# Exploring a nanobody's interface with Prp

The target is the ribosomal processing cysteine protease Prp from Eubacteriales.

Target sequence: MIHTVVFRDQEDRVRGFHISGHAGYGQAGEDVVCAAVSMLAINTANAIERLAEDRFSMTADDEKGDMLYSVEGIPSREASLLLEALVLGLEGMADDENYAEYIDLTFQEV

Starting nanobody, numbered sequentially rather than by an antibody scheme: QVQLVESGGGLVQPGGSLRLSCAASGITFKYLVMGWYRQAPGKQRELVARSLTERSTEYADSVKGRFTISRDNDKSTVYLQMNSLKPEDTAVYYCNIESYDLDGRTSEESWGQGTQVTVSS

This is the structural model for those sequences.
Amino acid sequence: MIHTVVFRDQEDRVRGFHISGHAGYGQAGEDVVCAAVSMLAINTANAIERLAEDRFSMTADDEKGDMLYSVEGIPSREASLLLEALVLGLEGMADDENYAEYIDLTFQEV
Amino acid sequence: QVQLVESGGGLVQPGGSLRLSCAASGITFKYLVMGWYRQAPGKQRELVARSLTERSTEYADSVKGRFTISRDNDKSTVYLQMNSLKPEDTAVYYCNIESYDLDGRTSEESWGQGTQVTVSS
Repeated sequence: MIHTVVFRDQEDRVRGFHISGHAGYGQAGEDVVCAAVSMLAINTANAIERLAEDRFSMTADDEKGDMLYSVEGIPSREASLLLEALVLGLEGMADDENYAEYIDLTFQEV
Repeated sequence: QVQLVESGGGLVQPGGSLRLSCAASGITFKYLVMGWYRQAPGKQRELVARSLTERSTEYADSVKGRFTISRDNDKSTVYLQMNSLKPEDTAVYYCNIESYDLDGRTSEESWGQGTQVTVSS
């Protein structure tokens, strides 16, 4: 199962996310979801770096299969849009009957 | 300084139950990932269960359906309910707390001293 935690502040802005995934081989559906979530997260991070002016922090722990990403301070309009697009994609997978069993989406107030 | 107090280990018969707890103090960051690892003699330490949030949890395949991780964020305490215990579950169980500053740095990782769980007839 792929675990996704989205950080929202008290103003309901997306501030970042934590993705933790199964690092080994799983069922075919789990592999598809893992690849989709990974690409969505990586593309969002790259898009903020290239298309927004925000500072950000990103770390990965290969042993735990974790990726932690956050934008420093109040996100710009551009970063906010890109982070909401990430959330839209995660919600789409978590609500999809074919993929919902392989992905967990939660929100953490920060 | 993060400090961890573990309890709940002991000797139990196969099919029995135990509940481990681990209370943390000295934590300064708001995002906590809490978990349990175990190490049997001659083996590497392995993940048992990990709680990213109150509702987002990971389990080792060998314990799924038998073990339940839970947490009390107000007390910074993590629990492991262990049911249907088997001799293979015999190990030292370690509490692990990862405390994150959301500026993207892992600020602290702390380990408990370990509590022995022995499943034997």

All structures and binding effects here are computed predictions, not experimental measurements.

## Arg55 to Gly and Tyr100 to Val

Problem: What happens when the binder's Arg55 in CDR2 becomes Gly and its Tyr100 in CDR3 becomes Val?

Solution: The variant is predicted to bind far more weakly than the start, which remains the working design. Arg55 only grazes target Thr106, while Tyr100 rests against target Leu68. Valine may be too short to cover that leucine, and glycine may loosen CDR2. The variant has no reliable placement on the target, however, and the two effects cannot be separated.

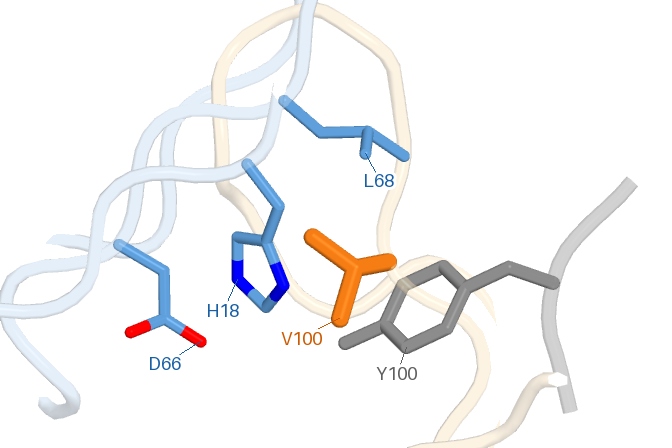
Tyr100 to Val, overlaid on the earlier pose, with the old side chain gray, the new one orange and target His18, Asp66 and Leu68 blue. These views use one predicted model apiece and draw its polar contacts as dashes; some don't hold up in repeat predictions, and the text doesn't count them.

## Gly104 to Glu

Problem: How does the binder respond to replacing Gly104 in CDR3 with Glu?

Solution: It is predicted to bind far more weakly, with no dependable bound arrangement. Gly104 just brushes target Ser57, but light contact need not mean spare room. Glycine fits tight spaces and adopts backbone angles that other residues resist, and the loop may need either property.

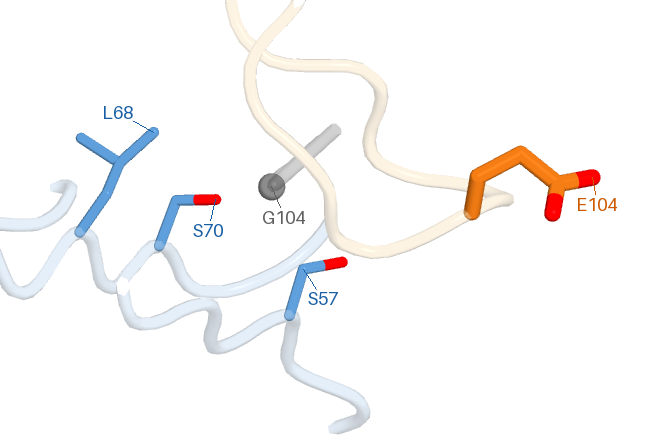
Gly104 to Glu, overlaid on the earlier pose beside target Ser57, Leu68 and Ser70.

## Tyr31 to His

Problem: What follows from changing the binder's Tyr31 to His in CDR1?

Solution: This variant is predicted to bind much more weakly. Tyr31 lies against target Phe7 and His18 and hydrogen bonds to the latter. Histidine's own contacts are uncertain, but its smaller, more polar ring probably cannot supply the same combination of packing and reach.

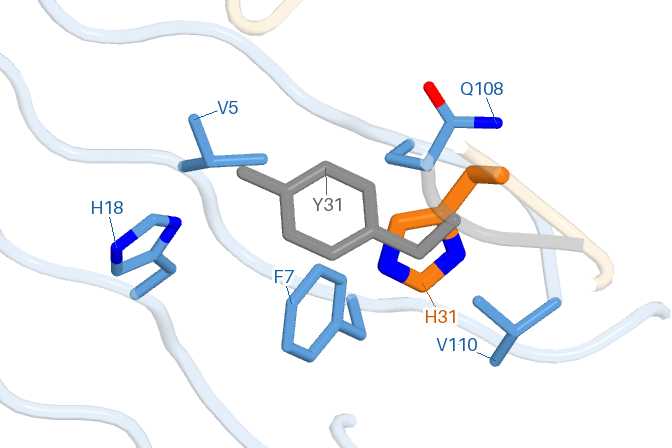
Tyr31 to His, overlaid on the earlier pose near target Val5, Phe7, His18 and Gln108.

## Ser56 to Tyr

Problem: Suppose the binder's Ser56 in CDR2 becomes Tyr. Which way does the prediction move?

Solution: The nanobody is predicted to bind far more weakly and cannot be placed with confidence. Ser56 hydrogen bonds to target His3 and Asp104. Tyrosine also has a hydroxyl, but carries it beyond a bulky ring, probably too far out for these partners.

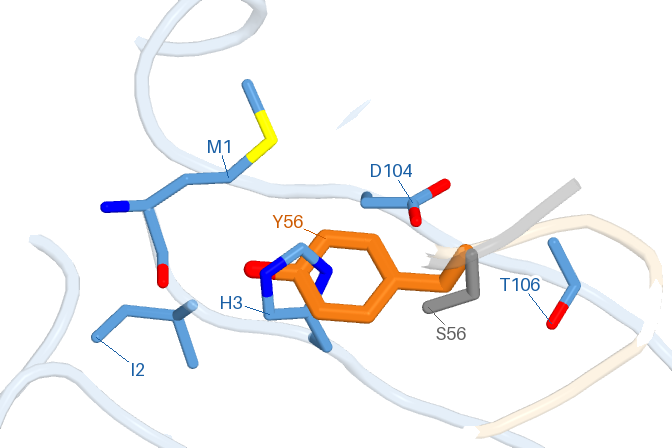
Ser56 to Tyr, overlaid on the earlier pose near target His3, Asp104 and Thr106.

## Tyr31 to Lys

Problem: Back in CDR1, what does changing the binder's Tyr31 to Lys do?

Solution: The resulting design is predicted to bind far more weakly, and its contacts are unresolved. Lysine is long, but offers a flexible chain and a charge where tyrosine presents a flat ring to target Phe7 and His18. Together with the histidine variant, this suggests that the patch prefers a large, neutral aromatic group.

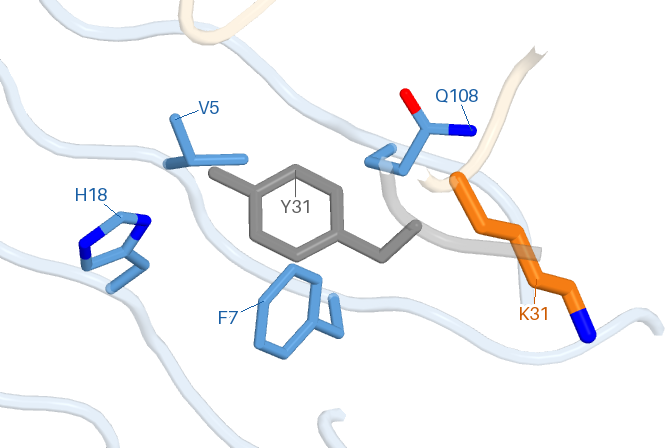
Tyr31 to Lys, overlaid on the earlier pose beside target Val5, Phe7, His18 and Gln108.

## Asp103 to Leu

Problem: How does a variant fare with Leu in place of the binder's Asp103 in CDR3?

Solution: It is predicted to bind much more weakly. Asp103 has no consistent target partner in the working design, and the variant yields no trustworthy complex, so contacts do not explain the result. Aspartate might help shape the loop.

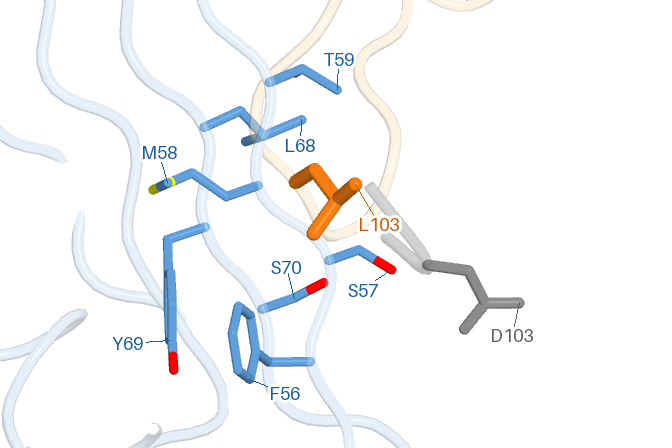
Asp103 to Leu, overlaid on the earlier pose near target Ser57, Met58, Leu68 and Ser70.

## Gly104 to Asn

Problem: What should we expect from changing the binder's Gly104 to Asn in CDR3?

Solution: The variant is predicted to bind far more weakly. Whether the light touch on target Ser57 survives is unclear, since the binder's position is uncertain. Asparagine is neutral and shorter than glutamate, so charge alone cannot explain both results. Crowding or backbone strain is more plausible.

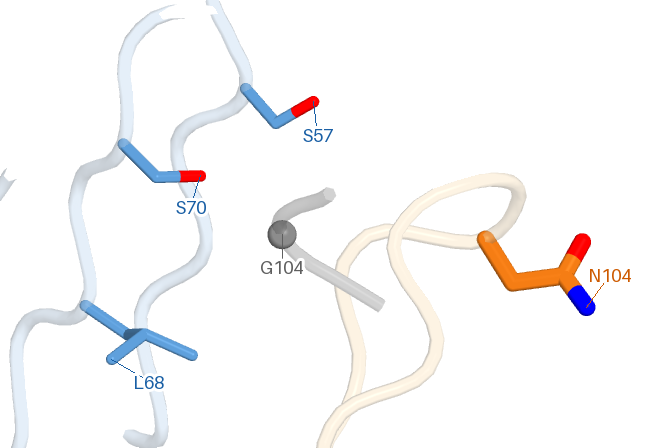
Gly104 to Asn, overlaid on the earlier pose beside target Ser57, Leu68 and Ser70.

## Ser56 to Lys

Problem: What is the effect of replacing the binder's Ser56 in CDR2 with Lys?

Solution: This design is predicted to bind far more weakly. Lysine could in principle pair with target Asp104, but no reliable structure supports that pairing. As with tyrosine, a long side chain seems a poor substitute for the small hydroxyl group that links target His3 and Asp104.

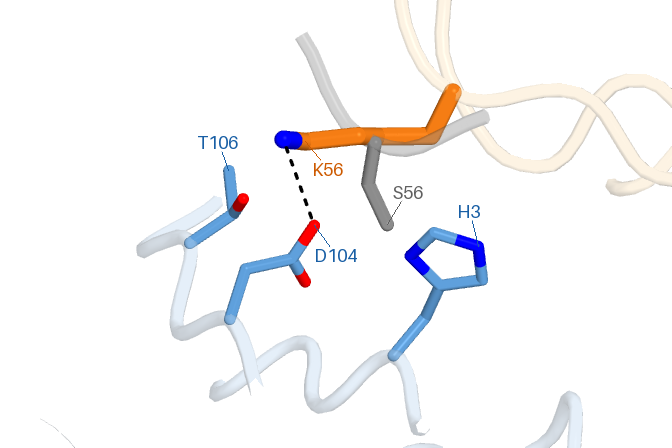
Ser56 to Lys, with target His3, Asp104 and Thr106.

## Thr57 to Pro and Glu98 to Gln

Problem: What comes of pairing Thr57 to Pro in the binder's CDR2 with Glu98 to Gln in its CDR3?

Solution: With both replacements, the binder is predicted to bind much more weakly and has no convincing placement. In the working design, Thr57 makes a backbone hydrogen bond to target His3, and Glu98 forms a salt bridge with target Lys64 while sitting near the negative target Asp66. Glutamine would remove that repulsion but also the salt bridge, and proline may distort the backbone. Either replacement could be responsible.

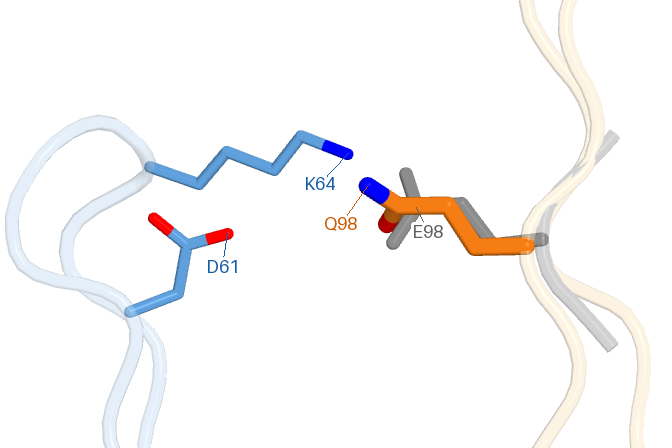
Glu98 to Gln, overlaid on the earlier pose beside target Asp61 and Lys64.

## Glu98 to Asp

Problem: And if the binder's Glu98 in CDR3 becomes Asp, with nothing else changed?

Solution: The variant is predicted to bind far more weakly, with its interface undetermined. Aspartate keeps the negative charge but is one carbon shorter. A reasonable inference is that the salt bridge to target Lys64 depends on reach as well as charge.

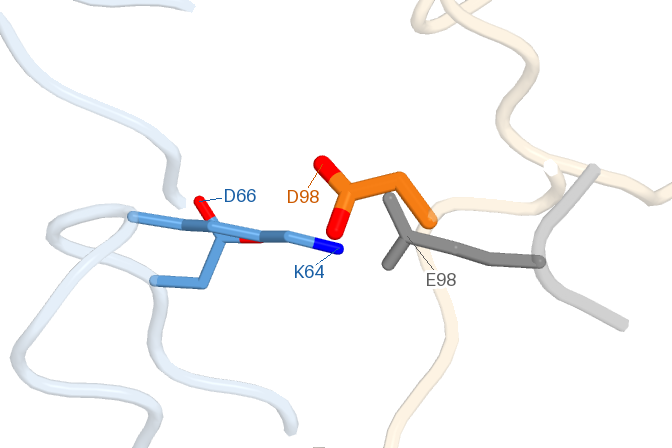
Glu98 to Asp, overlaid on the earlier pose beside target Lys64 and Asp66.

## Tyr100 to Asp

Problem: Where does changing the binder's Tyr100 to Asp in CDR3 lead?

Solution: The nanobody is predicted to bind far more weakly, and no credible complex emerges. The replacement removes the ring that covers target Leu68 and offers that hydrophobic residue a charge instead. This suggests a need for broad nonpolar contact, which also fits the earlier variant containing Val100.

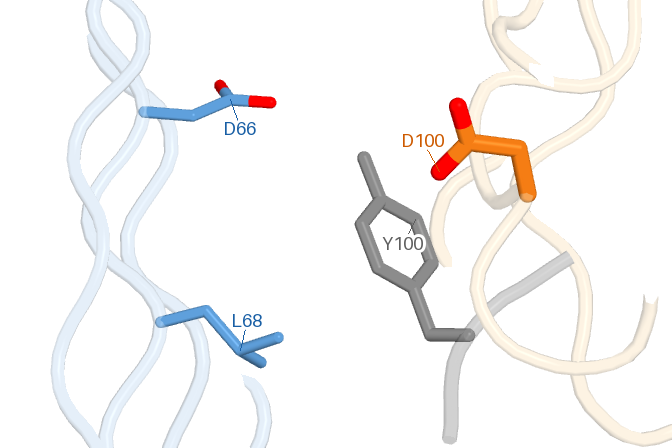
Tyr100 to Asp, overlaid on the earlier pose beside target Asp66 and Leu68.

## Leu102 to Ile

Problem: What happens when the binder's Leu102 in CDR3 becomes Ile?

Solution: This variant is predicted to bind more tightly and becomes the working design. Like leucine, Ile102 nestles against target Phe7 and Val110 and makes a backbone hydrogen bond to target Ser70.

The differences appear elsewhere. Binder Tyr31 gains packing against target Val5 and Gln108, and binder Glu98 no longer lies close to target Asp66. Isoleucine branches nearer the backbone, which may adjust how the binder sits while preserving the hydrophobic contact.

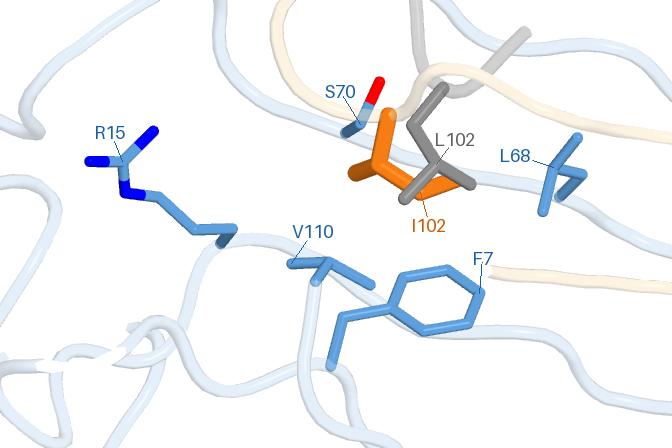
Leu102 to Ile, with target Phe7, Arg15, Leu68, Ser70 and Val110.

## Asp103 to Phe

Problem: With Ile102 in place, how does the binder respond to changing its neighbor Asp103 to Phe?

Solution: It is predicted to bind far more weakly. In this working design, Asp103 forms a salt bridge with target Arg15. Phenylalanine's position is uncertain, but it cannot supply that charge. Since leucine also fares badly, before the bridge appears, aspartate may serve the loop's shape or solvation too.

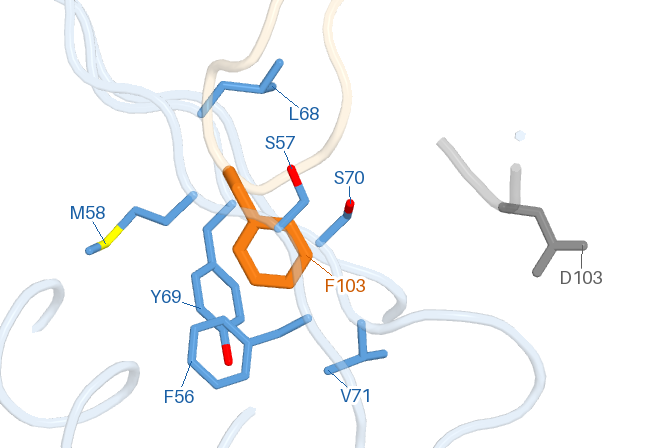
Asp103 to Phe, overlaid on the earlier pose near target Phe56, Ser57, Tyr69 and Ser70.

## Arg105 to Leu

Problem: What does replacing the binder's Arg105 in CDR3 with Leu do?

Solution: The new design is predicted to bind more tightly, so Leu105 joins Ile102 in the working design. Arg105 hydrogen bonds to the backbone of target Phe56 and lies against target Phe56, Ser57 and Glu72. Leucine gives up the hydrogen bond and settles against target Ser57, Met58, Leu68, Tyr69 and Ser70.

A compact hydrophobic side chain appears to suit this stretch of the target's strands, and the new packing plausibly outweighs the lost polar contact.

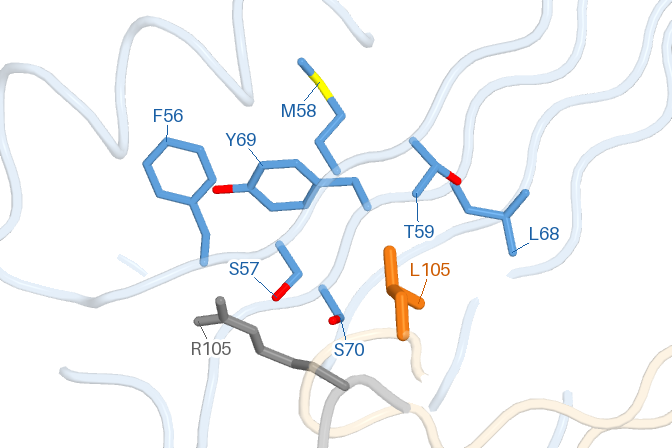
Arg105 to Leu, with target Phe56, Ser57, Met58, Leu68, Tyr69 and Ser70.

## Gly104 to Leu

Problem: Next to Leu105 in CDR3, what follows from changing the binder's Gly104 to Leu?

Solution: The variant is predicted to bind much more weakly and lacks a dependable bound structure. Gly104 now skims target Ser57, Ser70 and Glu72. Charged, polar and hydrophobic replacements all fare poorly here, which points toward a need for glycine's size or backbone freedom.

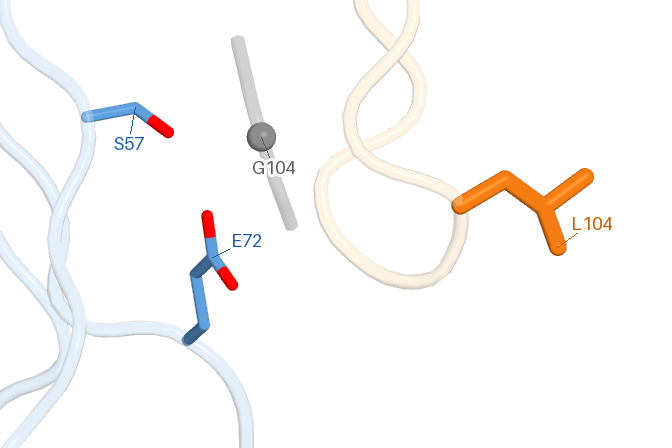
Gly104 to Leu, overlaid on the earlier pose beside target Ser57 and Glu72.

## Thr57 to Leu and Glu58 to Ser

Problem: How does the binder fare with both Thr57 to Leu and Glu58 to Ser in CDR2?

Solution: It is predicted to bind more tightly, and both replacements enter the working design. Thr57's backbone hydrogen bond to target His3 gives way to glancing contact between Leu57 and target His3 and Asp104. Ser58 still rests against target His3 but lacks glutamate's hydrogen bond to target Ser20. Binder Glu98 also returns to the vicinity of the like-charged target Asp66.

These contacts do not explain the gain. Serine may be less costly to bury than glutamate, but neither replacement is tested alone.

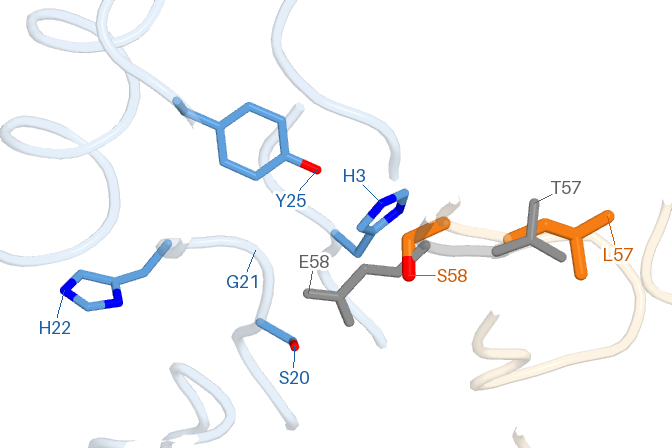
Thr57 to Leu and Glu58 to Ser, with target His3, Ser20, Gly21, His22 and Tyr25.

## Arg50 to Pro and Gly104 to Ser

Problem: What results from combining Arg50 to Pro in the binder's CDR2 with Gly104 to Ser in its CDR3?

Solution: This variant is predicted to bind far more weakly, cannot be positioned reliably, and is set aside. Arg50 hydrogen bonds to target Ser20 and forms a salt bridge with target Asp66, despite the positive target Lys64 nearby. Gly104 now makes a backbone hydrogen bond to target Ser57. Proline cannot reproduce arginine's interactions, and serine may disturb the loop, so either or both could account for the loss.

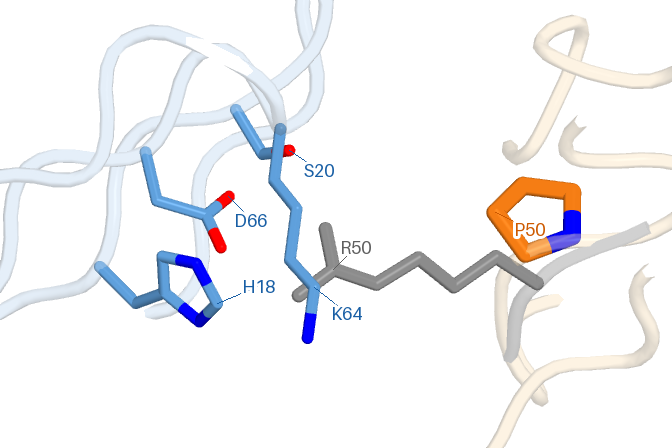
Arg50 to Pro, overlaid on the earlier pose beside target His18, Ser20, Lys64 and Asp66.

## What Prp wants from a binder

The best design carries Thr57 to Leu, Glu58 to Ser, Leu102 to Ile and Arg105 to Leu. It is predicted to bind far more tightly than the start, through a confidently modelled interface.

Final sequence: QVQLVESGGGLVQPGGSLRLSCAASGITFKYLVMGWYRQAPGKQRELVARSLTERSLSYADSVKGRFTISRDNDKSTVYLQMNSLKPEDTAVYYCNIESYDIDGLTSEESWGQGTQVTVSS

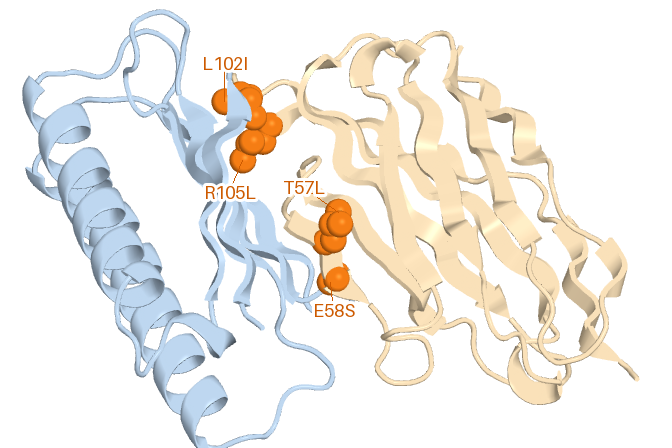
The whole final complex, with the target pale blue, the binder pale orange and side chains that differ from the start as orange spheres.

The predictions favor aromatic and aliphatic coverage of the target's strands. Binder Tyr31 covers target Val5, Phe7, His18 and Gln108, and binder Tyr100 covers target Leu68. Branched hydrophobic side chains suit binder position 102, facing target Phe7 and Val110, and position 105, facing the surface around target Met58 and Leu68. Binder Leu52 and Thr53 add packing against target Val5, though neither is varied.

Around this packing, the predictions favor polar groups with suitable reach. Binder Ser56 offers a small hydroxyl to target His3 and Asp104. Salt bridges join binder Arg50 to target Asp66, binder Glu98 and Glu109 to target Lys64, and binder Asp103 to target Arg15. Binder Leu57 and Ser58 are supported only as a pair.

Within the binder, the predictions argue against replacing Gly104, enlarging Ser56, shortening Glu98, making Asp103 hydrophobic, or trading Tyr31 or Tyr100 for smaller or charged residues. Proline at 50 or 57 is also suspect, although each appears only alongside another replacement.